Q: The site on this target has a tryptophan on a loop, between an aspartate and a phenylalanine. The protein is a PadR N-terminal domain-containing transcription regulator from Nitrobacteraceae, and the design is an 83-residue minibinder.

Target: MTAPSSKGVAEGDLRLVALSLISEAPRHGYDVIQTVEKMTADWFLPSPNVVHPMLAKLVEERCLTASADPPRLFSITDEGRAYLEQHRERADAVLNRLKALGERVTRWRQALGVAERQKEADADSTEGLLDVLARAAMPRK

Starting binder: SERERRERELRKLEEIAEEVAKSDDPDEKFEELLSELSPRARRVARISYENVKEILGDFMDDPELRARFFRKMFSRFGEVFLR

How do they fit together?

A: The starting binder has no reliable placement on the target. All structures and binding effects here are computed predictions, and none is measured.

Q: What does E14Q do in the binder's first helix?

A: With no settled complex, Glu14 has no assignable partners. Predicted binding is essentially unchanged, and the substitution is not kept. Gln14 makes no consistent contact with the target.

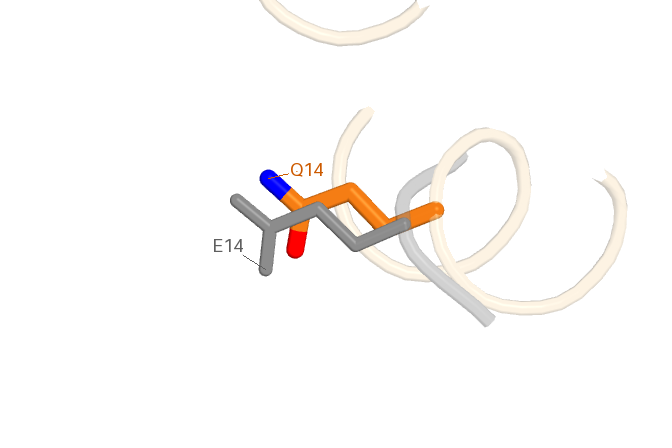
E14Q is shown with the old side chain gray and the new one orange; target residues, blue in close-ups, are too distant to appear here. Only one of the repeated predictions is pictured each time, with dashes for its possible hydrogen bonds; the text goes by what most predictions agree on, which may be fewer bonds.

Q: And F81W, in helix 4?

A: Phe81's contacts are likewise unknown. The mutant scores below the start. Its placement is also uncertain, so contacts offer no explanation.

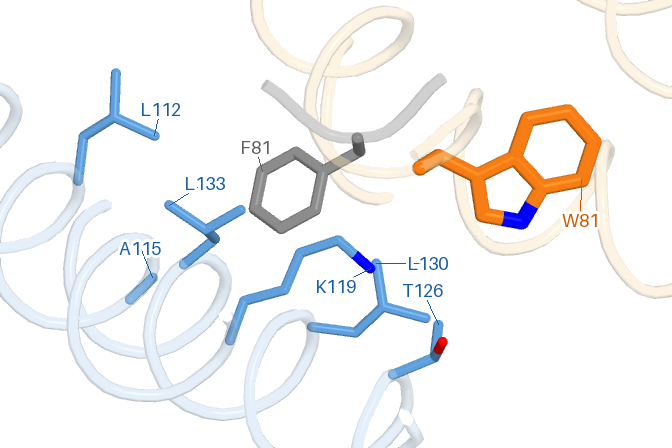
F81W is shown with target Leu112, Leu130 and Leu133.

Q: What about D61E, in the loop before helix 4?

A: Asp61 has no defined partners, and lengthening it leaves predicted binding about the same. The complex stays unresolved, and the starting design stands.

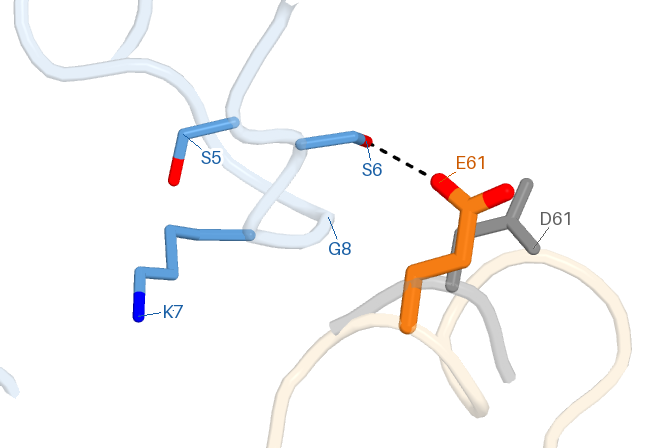
D61E appears beside target Ser5 through Gly8.

Q: How does I55F fare in helix 3?

A: What Ile55 touches at the start is unclear. The predicted effect is negative, with no dependable structure to show why.

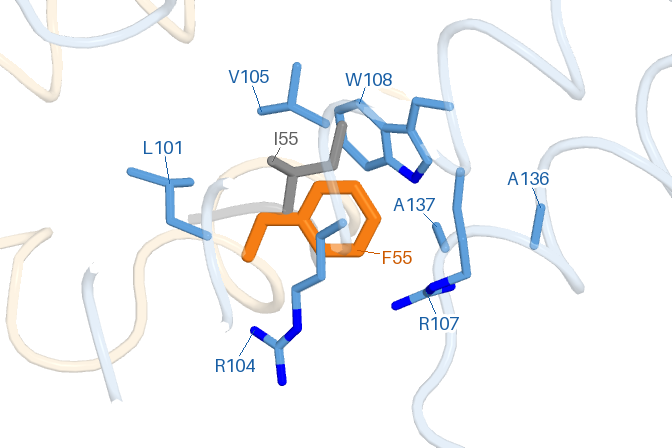
I55F is drawn with target Arg104, Val105 and Trp108.

Q: What happens with F69A, in helix 4?

A: Phe69 has no assignable contacts either. Predicted binding is improved, making this the best design so far. The binder now takes a defined position, with Ala69 against the target's loop tryptophan, Trp43. A small side chain probably leaves room for that large ring.

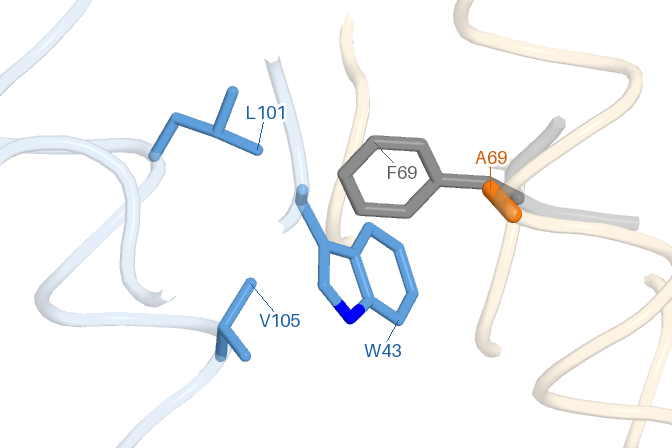
F69A is shown with target Trp43, Leu101 and Val105.

Q: And adding L65M, a turn earlier?

A: Leu65 rests against target Phe44. The mutant scores above the best design so far and replaces it. Met65 still meets Phe44, while binder Arg68 and Lys72 gain salt bridges to target Asp42, and Arg68 reaches Trp43. Lys72 also loses a like-charge encounter with target Arg109. Flexible methionine may let the helix settle more comfortably against the loop.

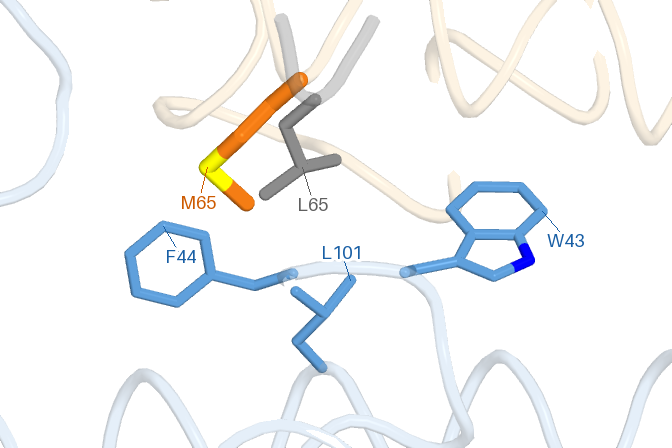
L65M appears with target Trp43, Phe44 and Leu101.

Q: What does V80A do near the end of that helix?

A: Val80 touches target Leu112 and Glu116, with a backbone hydrogen bond to target Lys119. Predicted affinity is far lower. Ala80 keeps only the hydrogen bond, and binder Ile55 loses target Arg104 and Val105. Alanine seems too small to support this end of the interface.

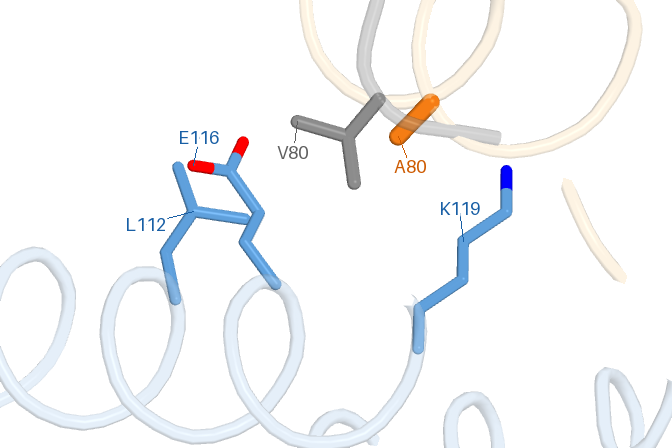
V80A is drawn with target Leu112, Glu116 and Lys119.

Q: What about F59Y, in the binder's loop?

A: Phe59 nestles among target Val9, Arg97, Leu98 and Leu101. The predicted effect is strongly negative. Tyr59 loses Arg97, and the bridge from binder Arg68 to target Asp42 disappears. The added hydroxyl probably fits poorly in this largely nonpolar pocket.

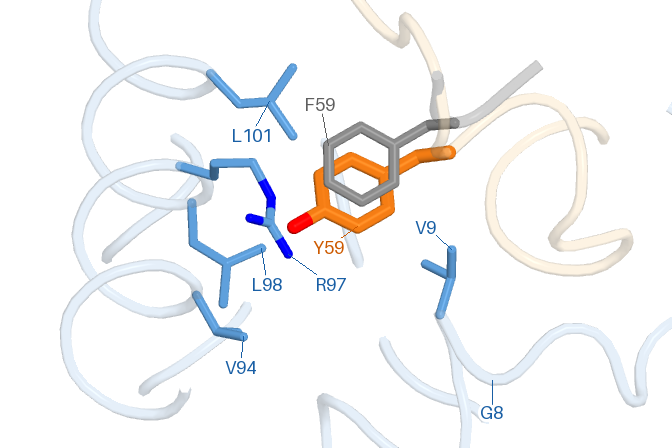
F59Y is shown among target Val9, Arg97, Leu98 and Leu101.

Q: And N51Q/S75E, in helices 3 and 4?

A: Asn51 touches target Ala137, while Ser75 has no regular partner. Predicted binding is about unchanged, so the pair is not adopted. Gln51 hydrogen-bonds to target Trp108 and the backbone of target Leu133, and Glu75 finds no lasting contact. Losses elsewhere, including binder Phe81 against target Leu129, may offset the new bonds.

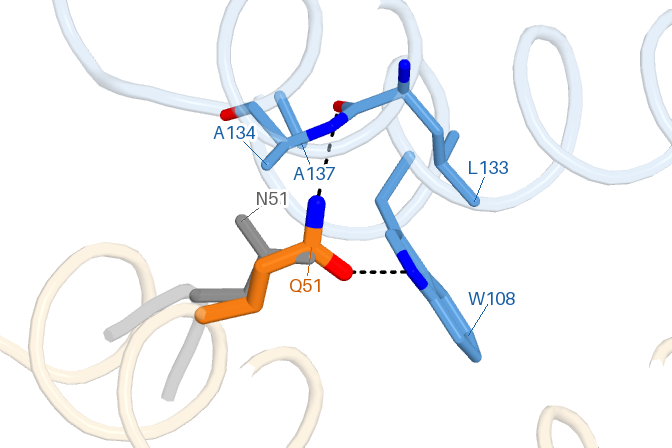
N51Q appears with target Trp108, Leu133, Ala134 and Ala137.

Q: And N51Q/V52L, both in helix 3?

A: Asn51 again starts against target Ala137, and Val52 has no stable contact. Predicted affinity is higher, and both substitutions join the best design so far. Gln51 makes the same hydrogen bonds and Leu52 reaches target Trp43, although the salt bridges to target Asp42 are lost. Leucine's longer reach plausibly helps, but neither substitution is seen alone, so the credit belongs to the pair.

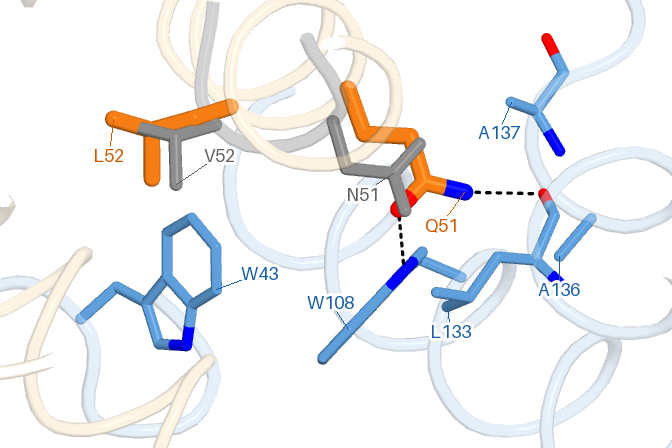
N51Q/V52L is drawn with target Trp43, Trp108, Leu133 and Ala137.

Q: How does F59D/M65D fare?

A: Phe59 occupies its pocket, now also touching target Gly8, and Met65 lies against target Phe44. This mutant scores far below the best design so far and has no reliable placement. Burying charges against nonpolar surfaces is probably costly, though the two effects cannot be separated.

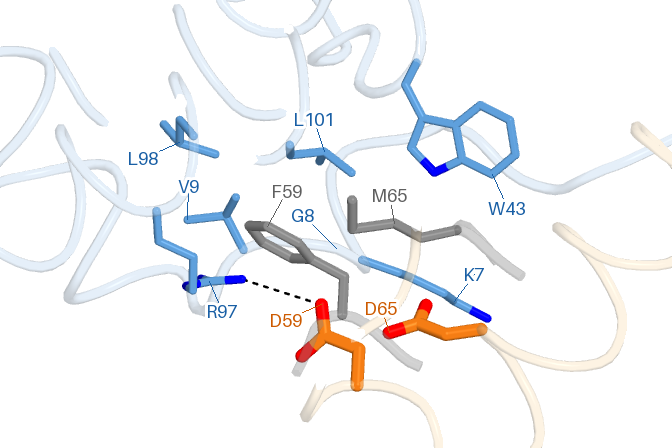
F59D/M65D is shown with target Val9, Trp43, Leu98 and Leu101.

Q: What about M65I/A69F?

A: Met65 and Ala69 contact target Phe44 and Trp43, respectively. Predicted binding is sharply reduced. Both contacts persist, and Phe69 adds target Leu101 and Val105, but binder Ile55 loses Val105 and binder Arg68 loses target Glu37 and Leu45. The restored ring may displace its neighbours, consistent with F69A, although branched Ile65 could contribute.

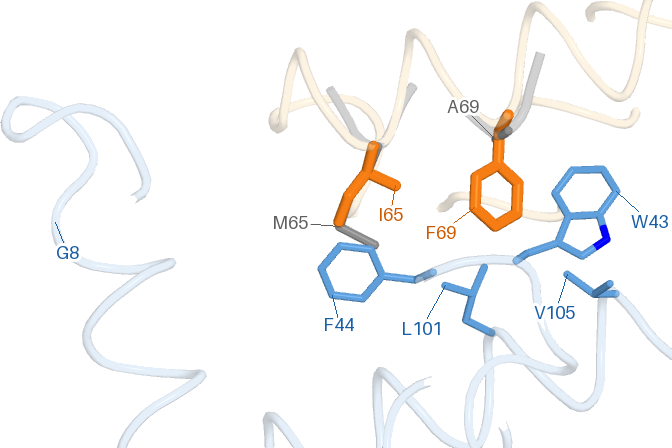
M65I/A69F appears with target Trp43, Phe44, Leu101 and Val105.

Q: What does A69T do by itself?

A: Ala69 sits against target Trp43. With threonine, predicted affinity is much lower. Thr69 touches Trp43 and even hydrogen-bonds to it, but binder Leu52 loses that ring, and binder Ile55 loses target Arg104 and Val105. As with phenylalanine, extra bulk here seems to disturb the surrounding packing.

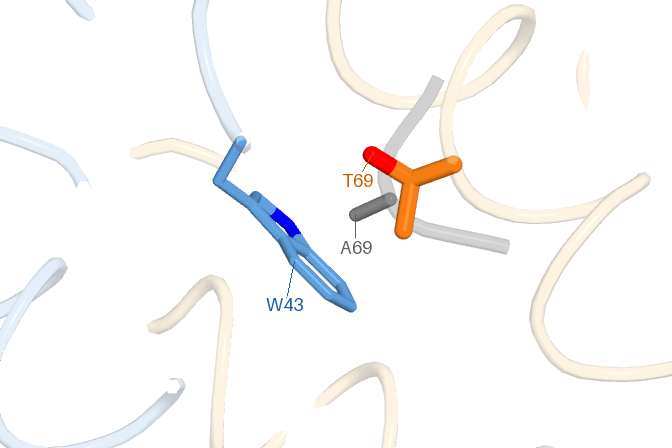
A69T is drawn beside target Trp43.

Q: And L56K, in helix 3?

A: Leu56 also leans on target Trp43. The predicted effect is large and negative. The binder loses its defined position, probably because lysine brings a charge into the nonpolar cluster around the ring.

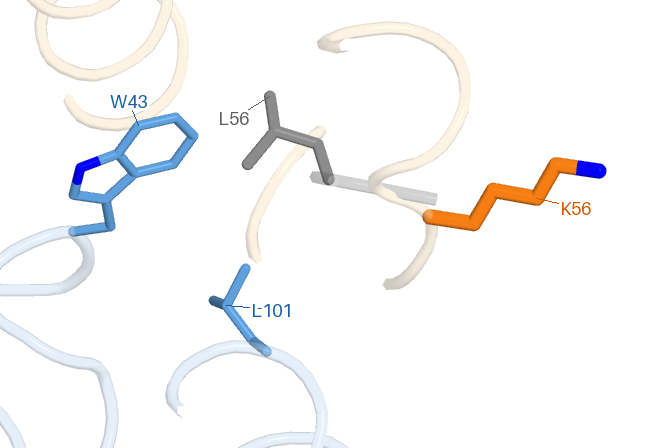
L56K, overlaid on the earlier design's pose, is shown with target Trp43 and Leu101.

Q: What happens with P63Y, at the start of helix 4?

A: Pro63 has no persistent target contact. The mutant scores below the best design so far. Tyr63 has none either, so contacts do not explain the drop.

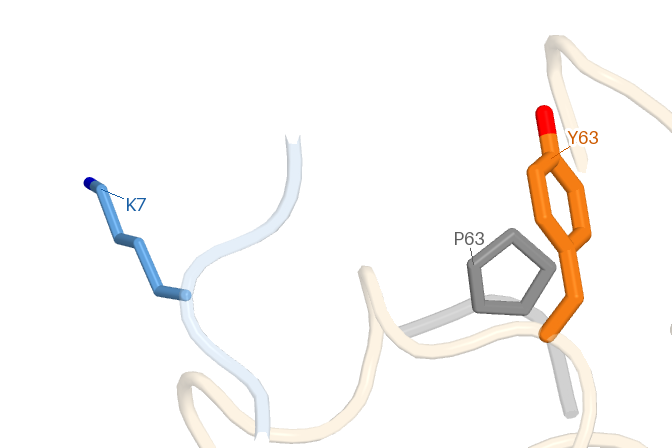
P63Y appears with target Lys7.

Q: And D62P, in the adjoining loop?

A: Asp62 touches target Gly8. Predicted binding is greatly reduced. Pro62 keeps that contact, but binder Ile55 loses target Arg104, and binder Lys72 approaches the like charge of target Arg109. Proline may force the loop into a less suitable shape.

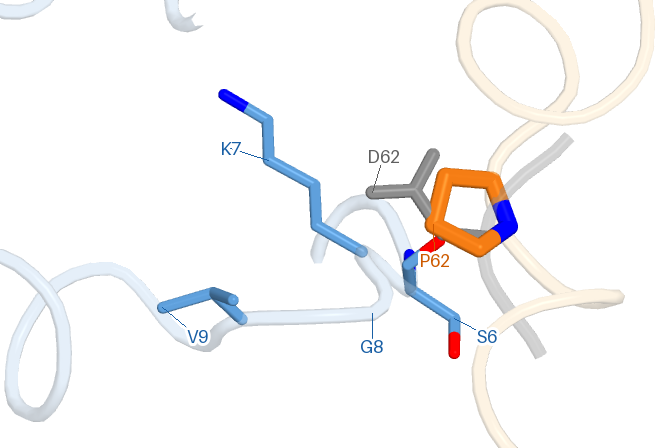
D62P is drawn with target Ser6 through Val9.

Q: What does F59M do?

A: Phe59 contacts target Gly8, Val9, Arg97, Leu98 and Leu101. Predicted affinity is far lower with methionine, and no dependable complex emerges. Taken with the tyrosine and aspartate mutants, this suggests the pocket needs phenylalanine's flat shape as well as its nonpolar character.

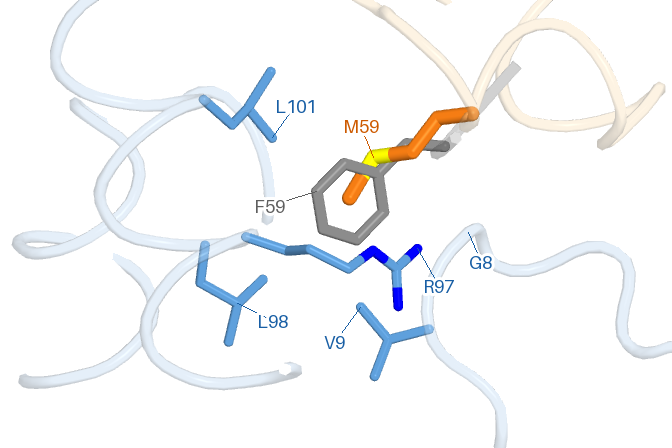
F59M is shown among target Gly8, Val9, Arg97, Leu98 and Leu101.

Q: Which design is best overall?

A: The one carrying N51Q/V52L/L65M/F69A, which scores far above the start and has a confidently predicted interface.

Its sequence: SERERRERELRKLEEIAEEVAKSDDPDEKFEELLSELSPRARRVARISYEQLKEILGDFMDDPEMRARAFRKMFSRFGEVFLR

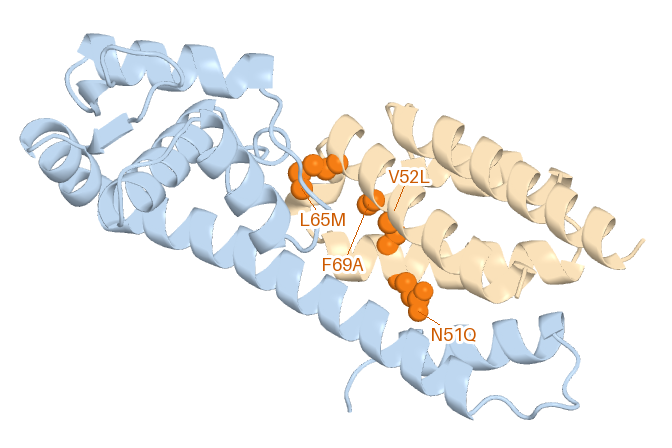
The final complex shows the target in pale blue and the binder in pale orange, with the N51Q/V52L/L65M/F69A side chains as orange spheres.

Q: What does this target want from a binder?

A: The predictions favor a nonpolar cradle for target Trp43, made from binder Leu52, Ile55 and Leu56 with a small alanine at 69. They favor phenylalanine at binder position 59 for the pocket around target Leu98, flexible methionine at 65 against target Phe44, and valine over alanine at 80.

In the modelled complex, binder Gln51 hydrogen-bonds to target Trp108 while binder Met73 and Phe77 press against it. Binder Arg43, Arg68 and Arg76 pair with target Glu127, Glu37 and Glu116, respectively. No mutant isolates these contributions.

The predictions disfavor extra bulk at binder position 69, charges in the nonpolar patches, even modest changes to Phe59, and proline at 62. A new contact or hydrogen bond is not expected to help if it costs the packing around it.